# Reading a nanobody interface with a Pseudomonas DUF596 protein

The target, a DUF596 domain-containing protein from Pseudomonas (possibly one domain of it): MNTINDDLYNLILESAYGFDTGSLWLSILNEFPDESLDNRKEIFLDVMSRLLKEGKARLALQVYLEGSTDDQINQFRDAWPQWDDIDEDTFWVRKDGVACTPGGLVWVYENGAEVWT

The starting binder, a 125-residue nanobody: QVQLVETGGGLVQTGGSLRLSCKASGRTDGILAMGWFRQAPGKERDFVAKIYVRFRLSKYADSVKGRFTISRDNASNMVYLLMNNLKPEDTAVYYCAAGLGFRGYSREPESYDYWGQGTQVTVSS

Computed backbone of the complex, before any changes:
Amino acid sequence: MNTINDDLYNLILESAYGFDTGSLWLSILNEFPDESLDNRKEIFLDVMSRLLKEGKARLALQVYLEGSTDDQINQFRDAWPQWDDIDEDTFWVRKDGVACTPGGLVWVYENGAEVWT
Amino acid sequence: QVQLVETGGGLVQTGGSLRLSCKASGRTDGILAMGWFRQAPGKERDFVAKIYVRFRLSKYADSVKGRFTISRDNASNMVYLLMNNLKPEDTAVYYCAAGLGFRGYSREPESYDYWGQGTQVTVSS
Repeated sequence: MNTINDDLYNLILESAYGFDTGSLWLSILNEFPDESLDNRKEIFLDVMSRLLKEGKARLALQVYLEGSTDDQINQFRDAWPQWDDIDEDTFWVRKDGVACTPGGLVWVYENGAEVWT
Repeated sequence: QVQLVETGGGLVQTGGSLRLSCKASGRTDGILAMGWFRQAPGKERDFVAKIYVRFRLSKYADSVKGRFTISRDNASNMVYLLMNNLKPEDTAVYYCAAGLGFRGYSREPESYDYWGQGTQVTVSS
């Protein structure tokens, strides 16, 4: 699994921290305009893996996802749509505005609060 | 709870330019995207352009790429649509729209939560 350095990780989070998975994706599109979509996908998964491993976020779809960090990241990898099926900015949101990701971000704050996006 | 007010419509000759403005007021903290749609007589409301407010990332319908530019003033919640090289086919009522949360990722008009009253743009031959 490719990892990004701390400076790039922090740059991505400047606009994505506290927001939904789509905002994380938009931050990556915004910061890496010359990268391929496949490379942006790997950056997205790497950042999400770090957030989970560092305890800064969890993933949930009505209830918290179970399994290891790697299990949860693989759910995204296994379900990733074909690029021909989506516009690059719409992420995994259907035309009716409903997200189709395996889970949404839940941010974990120092005071113990867990805020669902 | 969001109010959107468009200005800047009018009559212009083919090849001319026009700038539309949209002011968002009220509780704007949940807006993901603001954009423009247009509706010609007898047609459905169609996507024109949007900007993701926290990212200044803009997307355009193919029919307006290279001619139209959407922009936003961070301080004022103003969104602008600069329309250059206007064609008779651009004649329509232009609507400002705002999408909250995940609904702002869509380009379908029924997904957007707030709308302005519209402003007429007429491009003469």

The target site has a helical part, including Ser23, Leu26 and Leu29, with Phe19 and Asp20 in an adjoining loop. Another loop region supplies acidic Glu88 and Asp89 and nonpolar Val93 and Ala99. The binder meets these mainly through its CDR2 and CDR3 loops. Numbering is sequential along each chain and follows no antibody scheme.

All structures and binding outcomes here are computed, not measured. Each step makes substitutions in the binder and compares the result with the template, the best design so far.

## Step 1: Leu32Gln + Phe102Tyr

Leu32 in CDR1 grazes target Ser23 and Leu26. Phe102 in CDR3 rests against target Asp20, Val93 and Ala99. How does this pair affect binding?

Prediction: Positive.

Tyr102 keeps the same partners, Gln32 brushes target Asp20 and Ser23, and binder Ser111 loses a hydrogen bond. Added polarity may suit this partly polar surface, but the contacts do not explain the gain. Both substitutions enter the template.

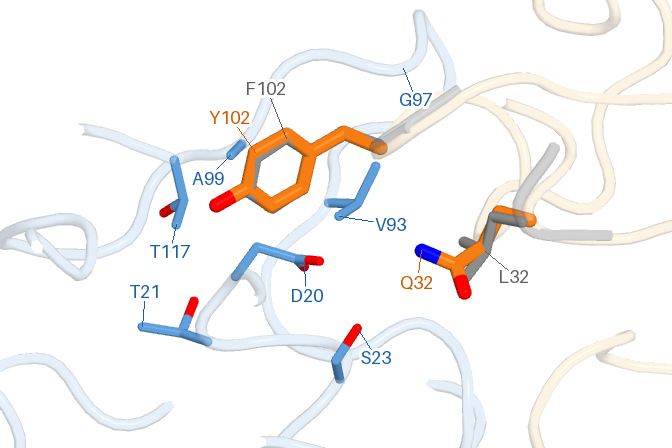
Phe102Tyr and Leu32Gln near target Asp20, Ser23, Val93 and Ala99, with old side chains gray, new ones orange and target residues blue. The close-ups each come from a single predicted structure, whose polar contacts are dashed; the discussion ignores those that don't recur across predictions.

## Step 2: Arg54Ile + Ser111Asn

Arg54 in CDR2 lies against target Phe19 and hydrogen-bonds to Ser23 and the Ser15 backbone. Ser111 in CDR3 skims target Lys95, Asp96 and Gly97. What is the expected effect on binding?

Prediction: Expected to diminish binding.

Ile54 keeps only the Phe19 contact, while Asn111 bonds to the target backbone at Lys95 and Gly97. Losing arginine's hydrogen bonds may outweigh that addition. The template stays.

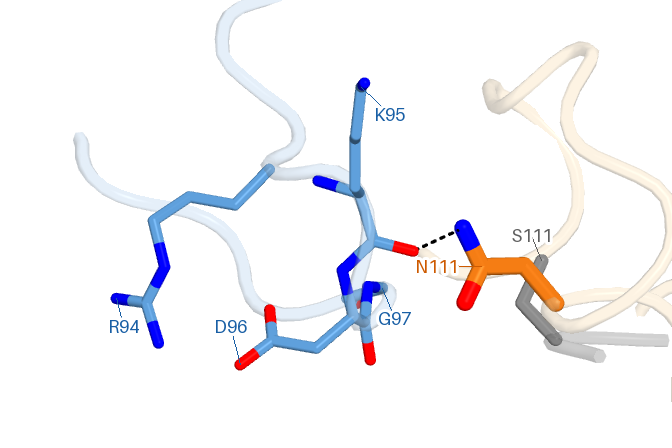
Ser111Asn beside target Lys95, Asp96 and Gly97.

## Step 3: Lys59Tyr + Tyr105Gln

Lys59 in CDR2 touches target Asp89 and forms a salt bridge with Glu88. Tyr105 in CDR3 hydrogen-bonds to target Asp20 and the Ser23 backbone, and contacts Gly22, Leu26, Thr90 and Val93. How would you summarise the binding consequence?

Prediction: Enhanced binding.

Tyr59 lies against both acidic residues and hydrogen-bonds to Glu88. Gln105 bonds to the target backbone at Gly22 and Asp89, and through its own backbone to Thr90. Binder Gln32 now bonds to target Ser23, and Tyr102 to Thr21. This wider polar network may explain the gain, though neither substitution can be credited alone. Both join the template.

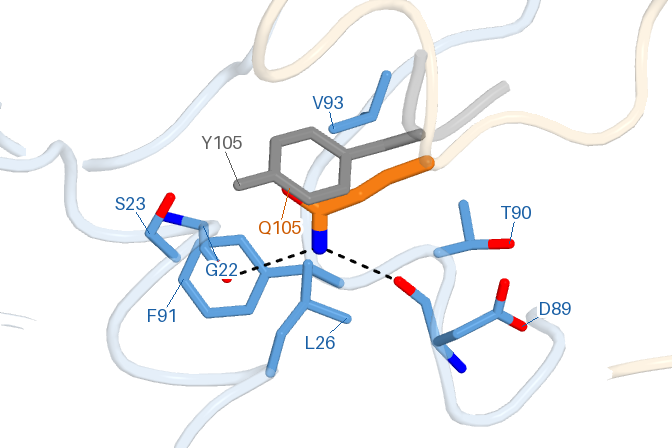
Tyr105Gln among target Gly22, Leu26, Asp89 and Thr90.

## Step 4: Arg54Met + Tyr102Leu

Arg54 touches target Phe19 and bonds to the Ser15 backbone. Tyr102 contacts target Asp20, Gly22, Phe91, Val93 and Ala99, besides bonding to Thr21. What does this pair do to binding?

Prediction: Negative.

Met54 touches Ser15 and Phe19 without a hydrogen bond, and Leu102 reaches only Asp20 and Val93. Nonpolar contact alone seems a poor replacement for the lost bonds. Neither substitution is kept.

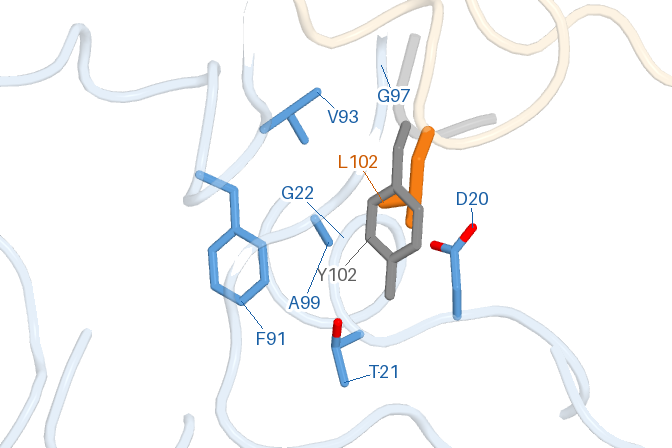
Tyr102Leu near target Asp20, Thr21, Phe91 and Val93.

## Step 5: Phe55Leu + Tyr59Asn

Phe55 in CDR2 covers Leu26, Ser27 and Asn30 on the target helix, and Tyr59 spans target Glu88 and Asp89. Briefly, what should happen to binding?

Prediction: Expected to diminish binding greatly.

Leu55 loses Ser27, Asn59 scarcely reaches Asp89, and binder Arg56 and Leu57 lose helix contacts. Shrinking both aromatic residues probably loosens CDR2. The template stands.

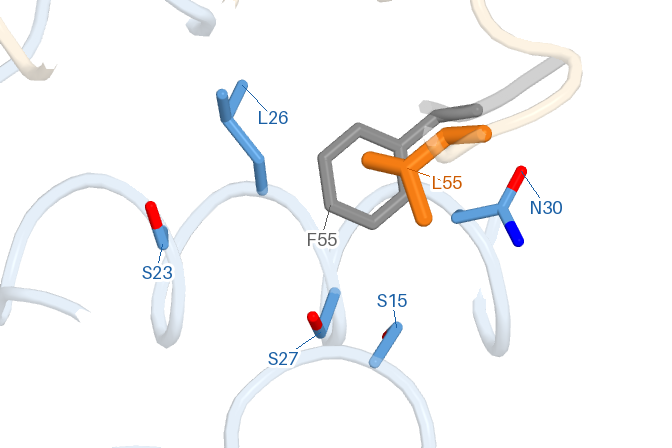
Phe55Leu beside target Leu26, Ser27 and Asn30.

## Step 6: Leu57Ser + Arg107Tyr

Leu57 in CDR2 sits against target Leu26, Leu29 and Asn30. Arg107 in CDR3 forms salt bridges with target Asp87 and Asp89. What is the consequence for binding?

Prediction: Greatly reduced binding.

No reliable bound arrangement emerges, so the new contacts are unknown. Serine offers little nonpolar surface and tyrosine no positive charge, and either loss could matter. Both are discarded.

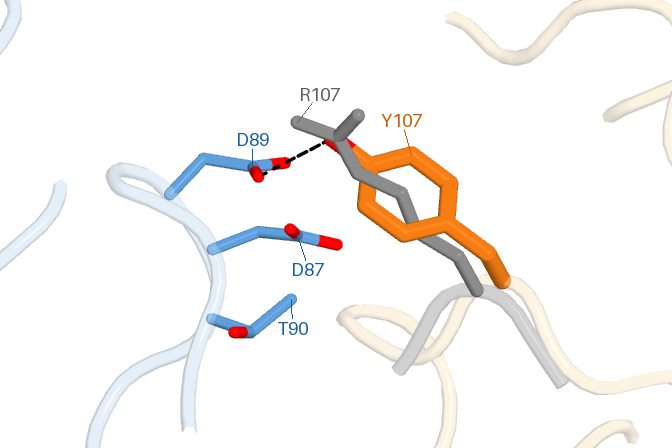
Arg107Tyr with target Asp87, Asp89 and Thr90.

## Step 7: Arg56Glu + Leu57Phe

Arg56 in CDR2 bonds through its backbone to target Asn30, next to where Leu57 meets the helix. Which way does binding move?

Prediction: Strongly negative.

Glu56 makes no lasting contact, and Phe57 keeps Leu26 and Asn30 but loses Leu29. Binder Gln32 and Tyr102 lose their bonds to target Ser23 and Thr21. The ring may shift the fit, or the added negative charge may be unwelcome on an acidic target. The template is unchanged.

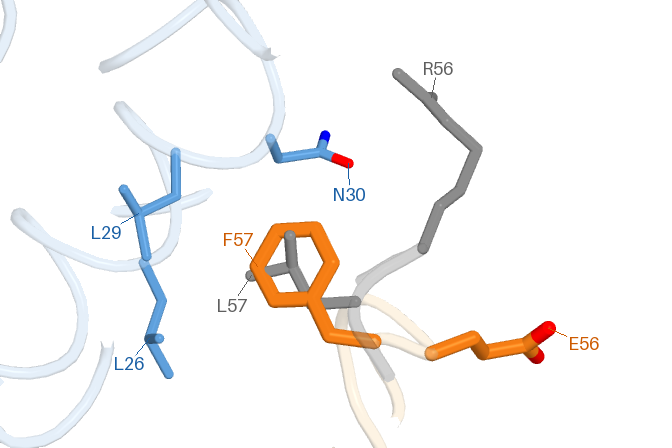
Leu57Phe and Arg56Glu beside target Leu26, Leu29 and Asn30.

## Step 8: Tyr102Gly + Arg107Lys

Tyr102 lies between target Thr21 and the nonpolar patch around Val93, while Arg107 pairs with target Asp87 and Asp89. What effect would you expect?

Prediction: Expected to weaken binding sharply.

Gly102 only grazes Asp20, and Lys107 bridges Asp87 alone. Binder Arg103 and Gln105 also lose hydrogen bonds. Removing the ring probably leaves a gap, and lysine's compact charged tip may span two acids less easily than arginine's broad one. Neither is carried forward.

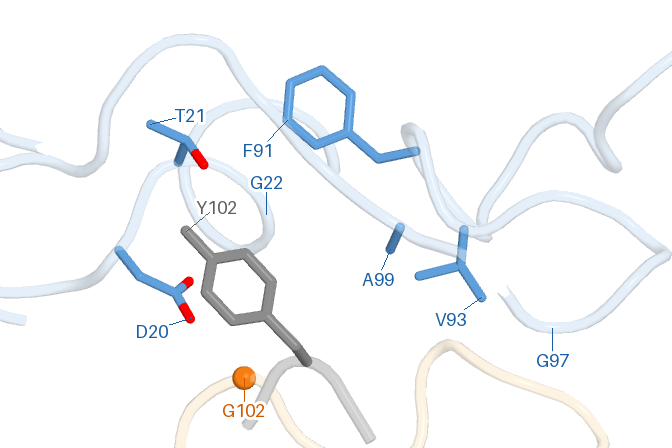
Tyr102Gly near target Asp20, Thr21, Val93 and Ala99.

## Step 9: Arg54Asn + Tyr59Thr

Arg54 reaches target Ser15 and Phe19, and Tyr59 bonds to target Glu88. How would you sum up this variant's binding?

Prediction: Much reduced binding.

Asn54 has no stable partner, and Thr59 touches only Asp89. Both are polar but apparently too short to make the original bonds. The template remains.

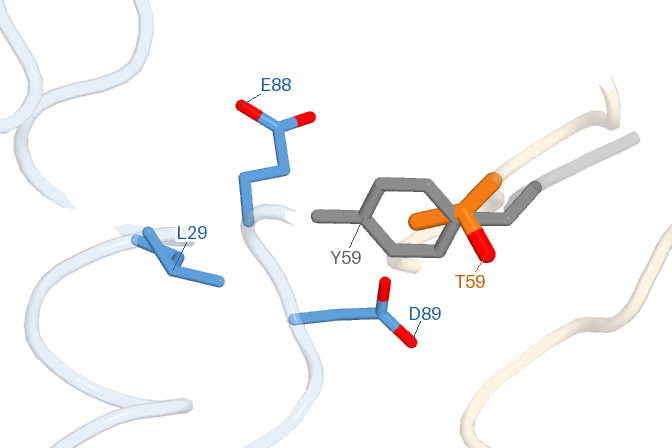
Tyr59Thr near target Glu88 and Asp89.

## Step 10: Tyr52Gln + Phe55Tyr

Tyr52 in CDR2 touches target Leu26 and hydrogen-bonds to Asp89. Phe55 covers the neighbouring helix surface. What is the effect on binding?

Prediction: Strongly negative.

The variant cannot be placed on the target with confidence. Glutamine may fail to replace a ring that links the two parts of the site, or the hydroxyl at 55 may crowd the helix. Both are dropped.

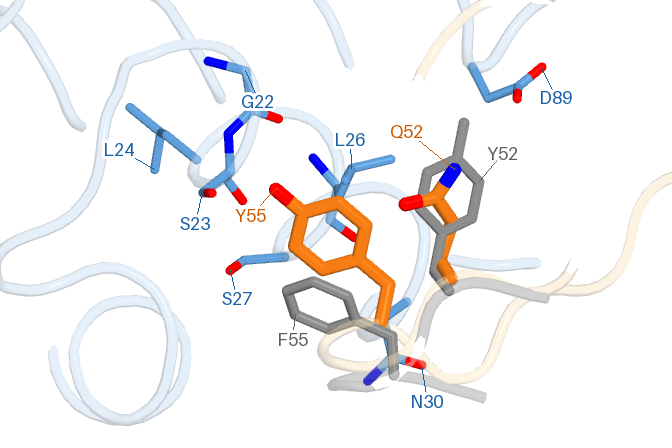
Phe55Tyr and Tyr52Gln, laid onto the earlier design's pose, near target Leu26, Ser27, Asn30 and Asp89.

## Step 11: Phe55Ser + Leu57Ile

Phe55 and Leu57 share target Leu26 and Asn30, and reach Ser27 and Leu29 respectively. What is the short answer for binding?

Prediction: Expected to diminish binding severely.

Again the binding geometry is uncertain. Serine removes most of the nonpolar surface at 55, and isoleucine branches closer to the backbone than leucine, so both could spoil the fit to the helix. The template stays.

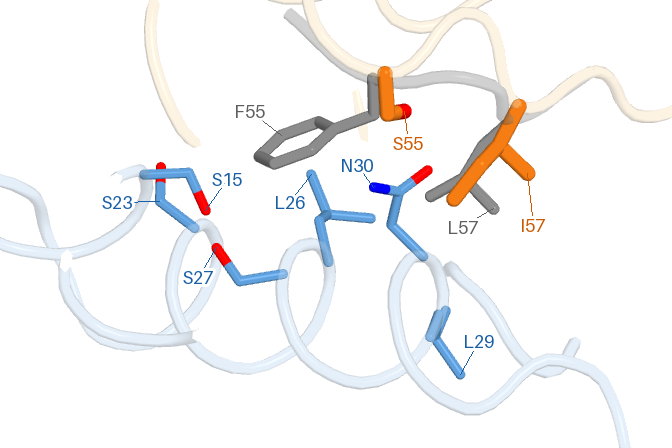
Phe55Ser and Leu57Ile, laid onto the earlier design's pose, beside target Leu26, Leu29 and Asn30.

## Step 12: Phe55Leu + Ser111Asn

Phe55 rests on the target helix, while Ser111 makes only glancing contact around target Lys95. What follows for binding?

Prediction: Reduced binding.

Leu55 again loses Ser27. Asn111 again bonds to the Lys95 and Gly97 backbone, but binder Arg56 and Arg103 lose hydrogen bonds. The drop is smaller than in step 5, which also contains Phe55Leu, suggesting that Tyr59Asn adds a cost there or that Asn111 compensates a little here. Neither substitution is kept.

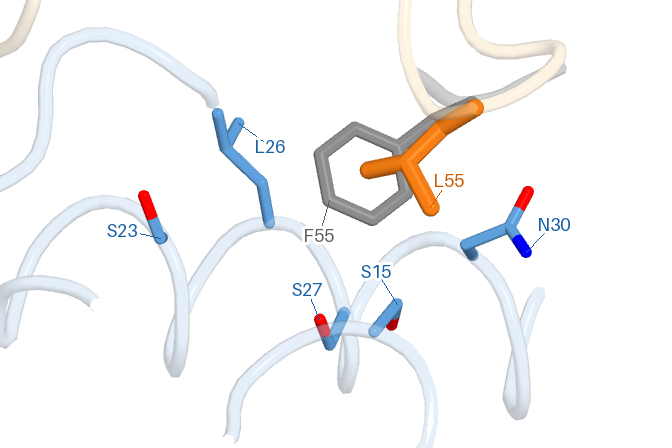
Phe55Leu against target Leu26, Ser27 and Asn30.

## Step 13: Lys50His + Tyr102Trp

Lys50 in CDR2 forms a salt bridge with target Asp89. Tyr102 combines ring contacts with bonds to target Thr21. How does binding respond?

Prediction: Strongly negative.

His50, probably uncharged, makes a hydrogen bond to Asp89 in place of the salt bridge. Trp102 extends to target Trp92 and Thr101 but loses Thr21, and binder Arg56, Arg103 and Gln105 lose bonds. The wider ring contact apparently cannot repay these losses. The template stands.

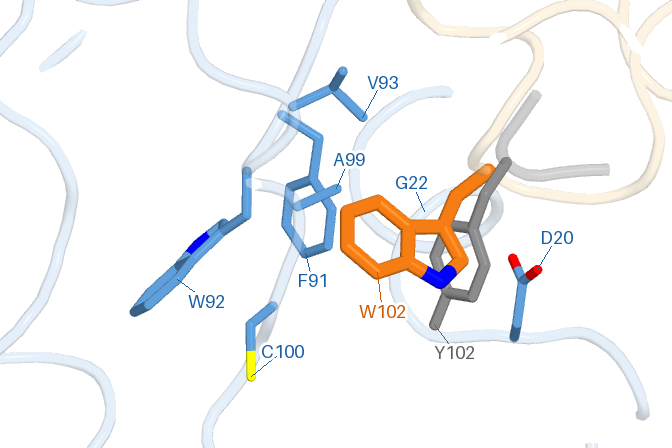
Tyr102Trp among target Asp20, Phe91, Trp92 and Val93.

## Step 14: Lys50Arg + Gly101Tyr

Lys50 pairs with target Asp89, and binder Gly101 in CDR3 just brushes target Asp20. What effect is expected?

Prediction: Expected to diminish binding greatly.

Arg50 preserves the salt bridge, and Tyr101 gains contact with target Phe19. However, binder Tyr102 loses Asp20 and its bond to the Thr21 backbone. A ring in place of flexible glycine may displace its neighbour, although arginine's bulk could also contribute. Both are discarded.

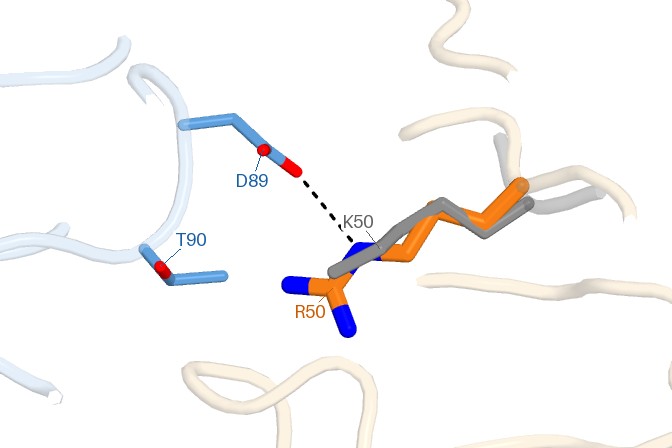
Lys50Arg beside target Asp89 and Thr90.

## Step 15: Leu57Asn + Tyr59Arg

Leu57 meets target Leu26, Leu29 and Asn30, and Tyr59 lies along target Glu88 and Asp89. How would you summarise the result?

Prediction: Greatly reduced binding.

Arg59 forms salt bridges with both acids, but Asn57 hardly touches the helix. A polar amide probably suits the two target leucines poorly, and exposed salt bridges may add little in return. The template is unchanged.

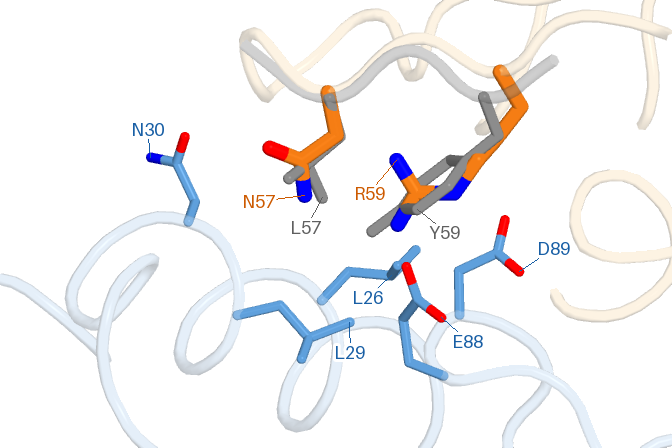
Tyr59Arg and Leu57Asn near target Leu26, Leu29, Glu88 and Asp89.

## Step 16: Tyr59Thr + Tyr102Phe

The two tyrosines hydrogen-bond to target Glu88 and Thr21 respectively. What is the effect of replacing them?

Prediction: Negative.

Thr59 touches only Asp89. Phe102 keeps most ring contacts but loses Phe91 and the Thr21 bonds, so the missing hydroxyl may matter. Step 9 shares Tyr59Thr and falls further, suggesting that Arg54Asn costs more than Tyr102Phe. Neither substitution is carried forward.

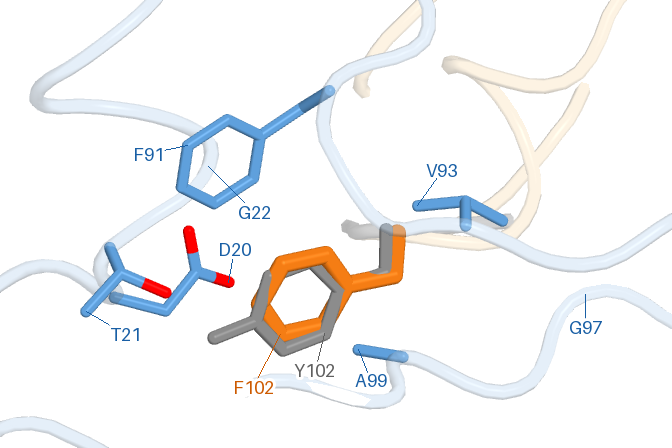
Tyr102Phe near target Thr21, Phe91, Val93 and Ala99.

## Step 17: Tyr52Arg + Arg107Gly

Tyr52 links target Leu26 and Asp89, while Arg107 bridges target Asp87 and Asp89. What should happen to binding?

Prediction: Expected to diminish binding sharply.

No dependable model of the complex results. A positive charge at 52 seems unable to make up for losing both the ring and the salt bridges from 107. The template stays.

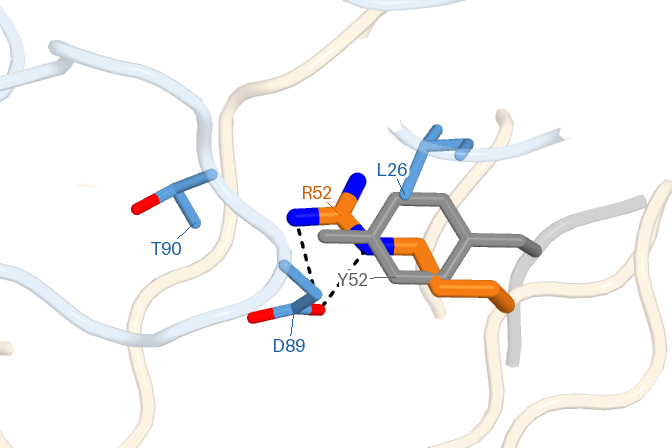
Tyr52Arg with target Leu26, Asp89 and Thr90.

## The best design and what this target wants

The best design is the template from step 3, carrying Leu32Gln + Phe102Tyr + Lys59Tyr + Tyr105Gln. Its predicted binding is far better than the starting binder's, and its interface is modelled with confidence.

Its sequence: QVQLVETGGGLVQTGGSLRLSCKASGRTDGIQAMGWFRQAPGKERDFVAKIYVRFRLSYYADSVKGRFTISRDNASNMVYLLMNNLKPEDTAVYYCAAGLGYRGQSREPESYDYWGQGTQVTVSS

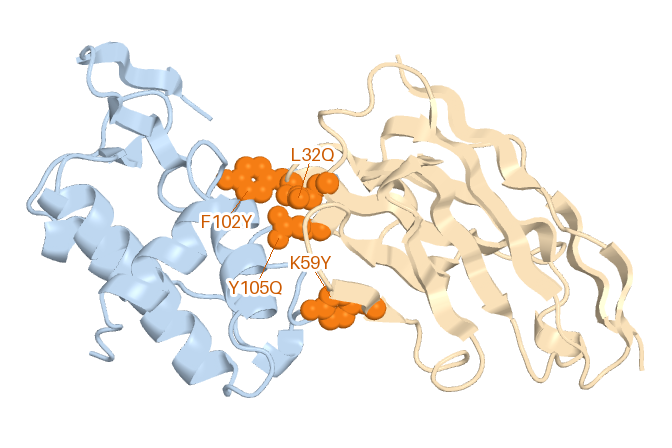
The whole final complex, with the target pale blue, the binder pale orange and side chains that differ from the start as orange spheres.

Because the substitutions come in pairs, preferences at single positions are inferences. On the target helix around Leu26, the predictions favor closely fitted aromatic and nonpolar side chains: binder Tyr52, Phe55 and Leu57. At the acidic target loop from Asp87 to Asp89, they favor positive charges from binder Lys50 and Arg107, with a ring and hydroxyl from Tyr59.

They also favor binder Tyr102, which meets both the target's Val93 patch and its polar Thr21, and a long hydrogen-bond donor, Arg54, reaching target Ser15. Glutamines at binder positions 32 and 105 complete the polar network.

The predictions argue against shortening these side chains, making position 57 polar, or adding bulk at 101 and 102. A new salt bridge or a wider contact does not appear to pay when existing contacts are lost alongside it.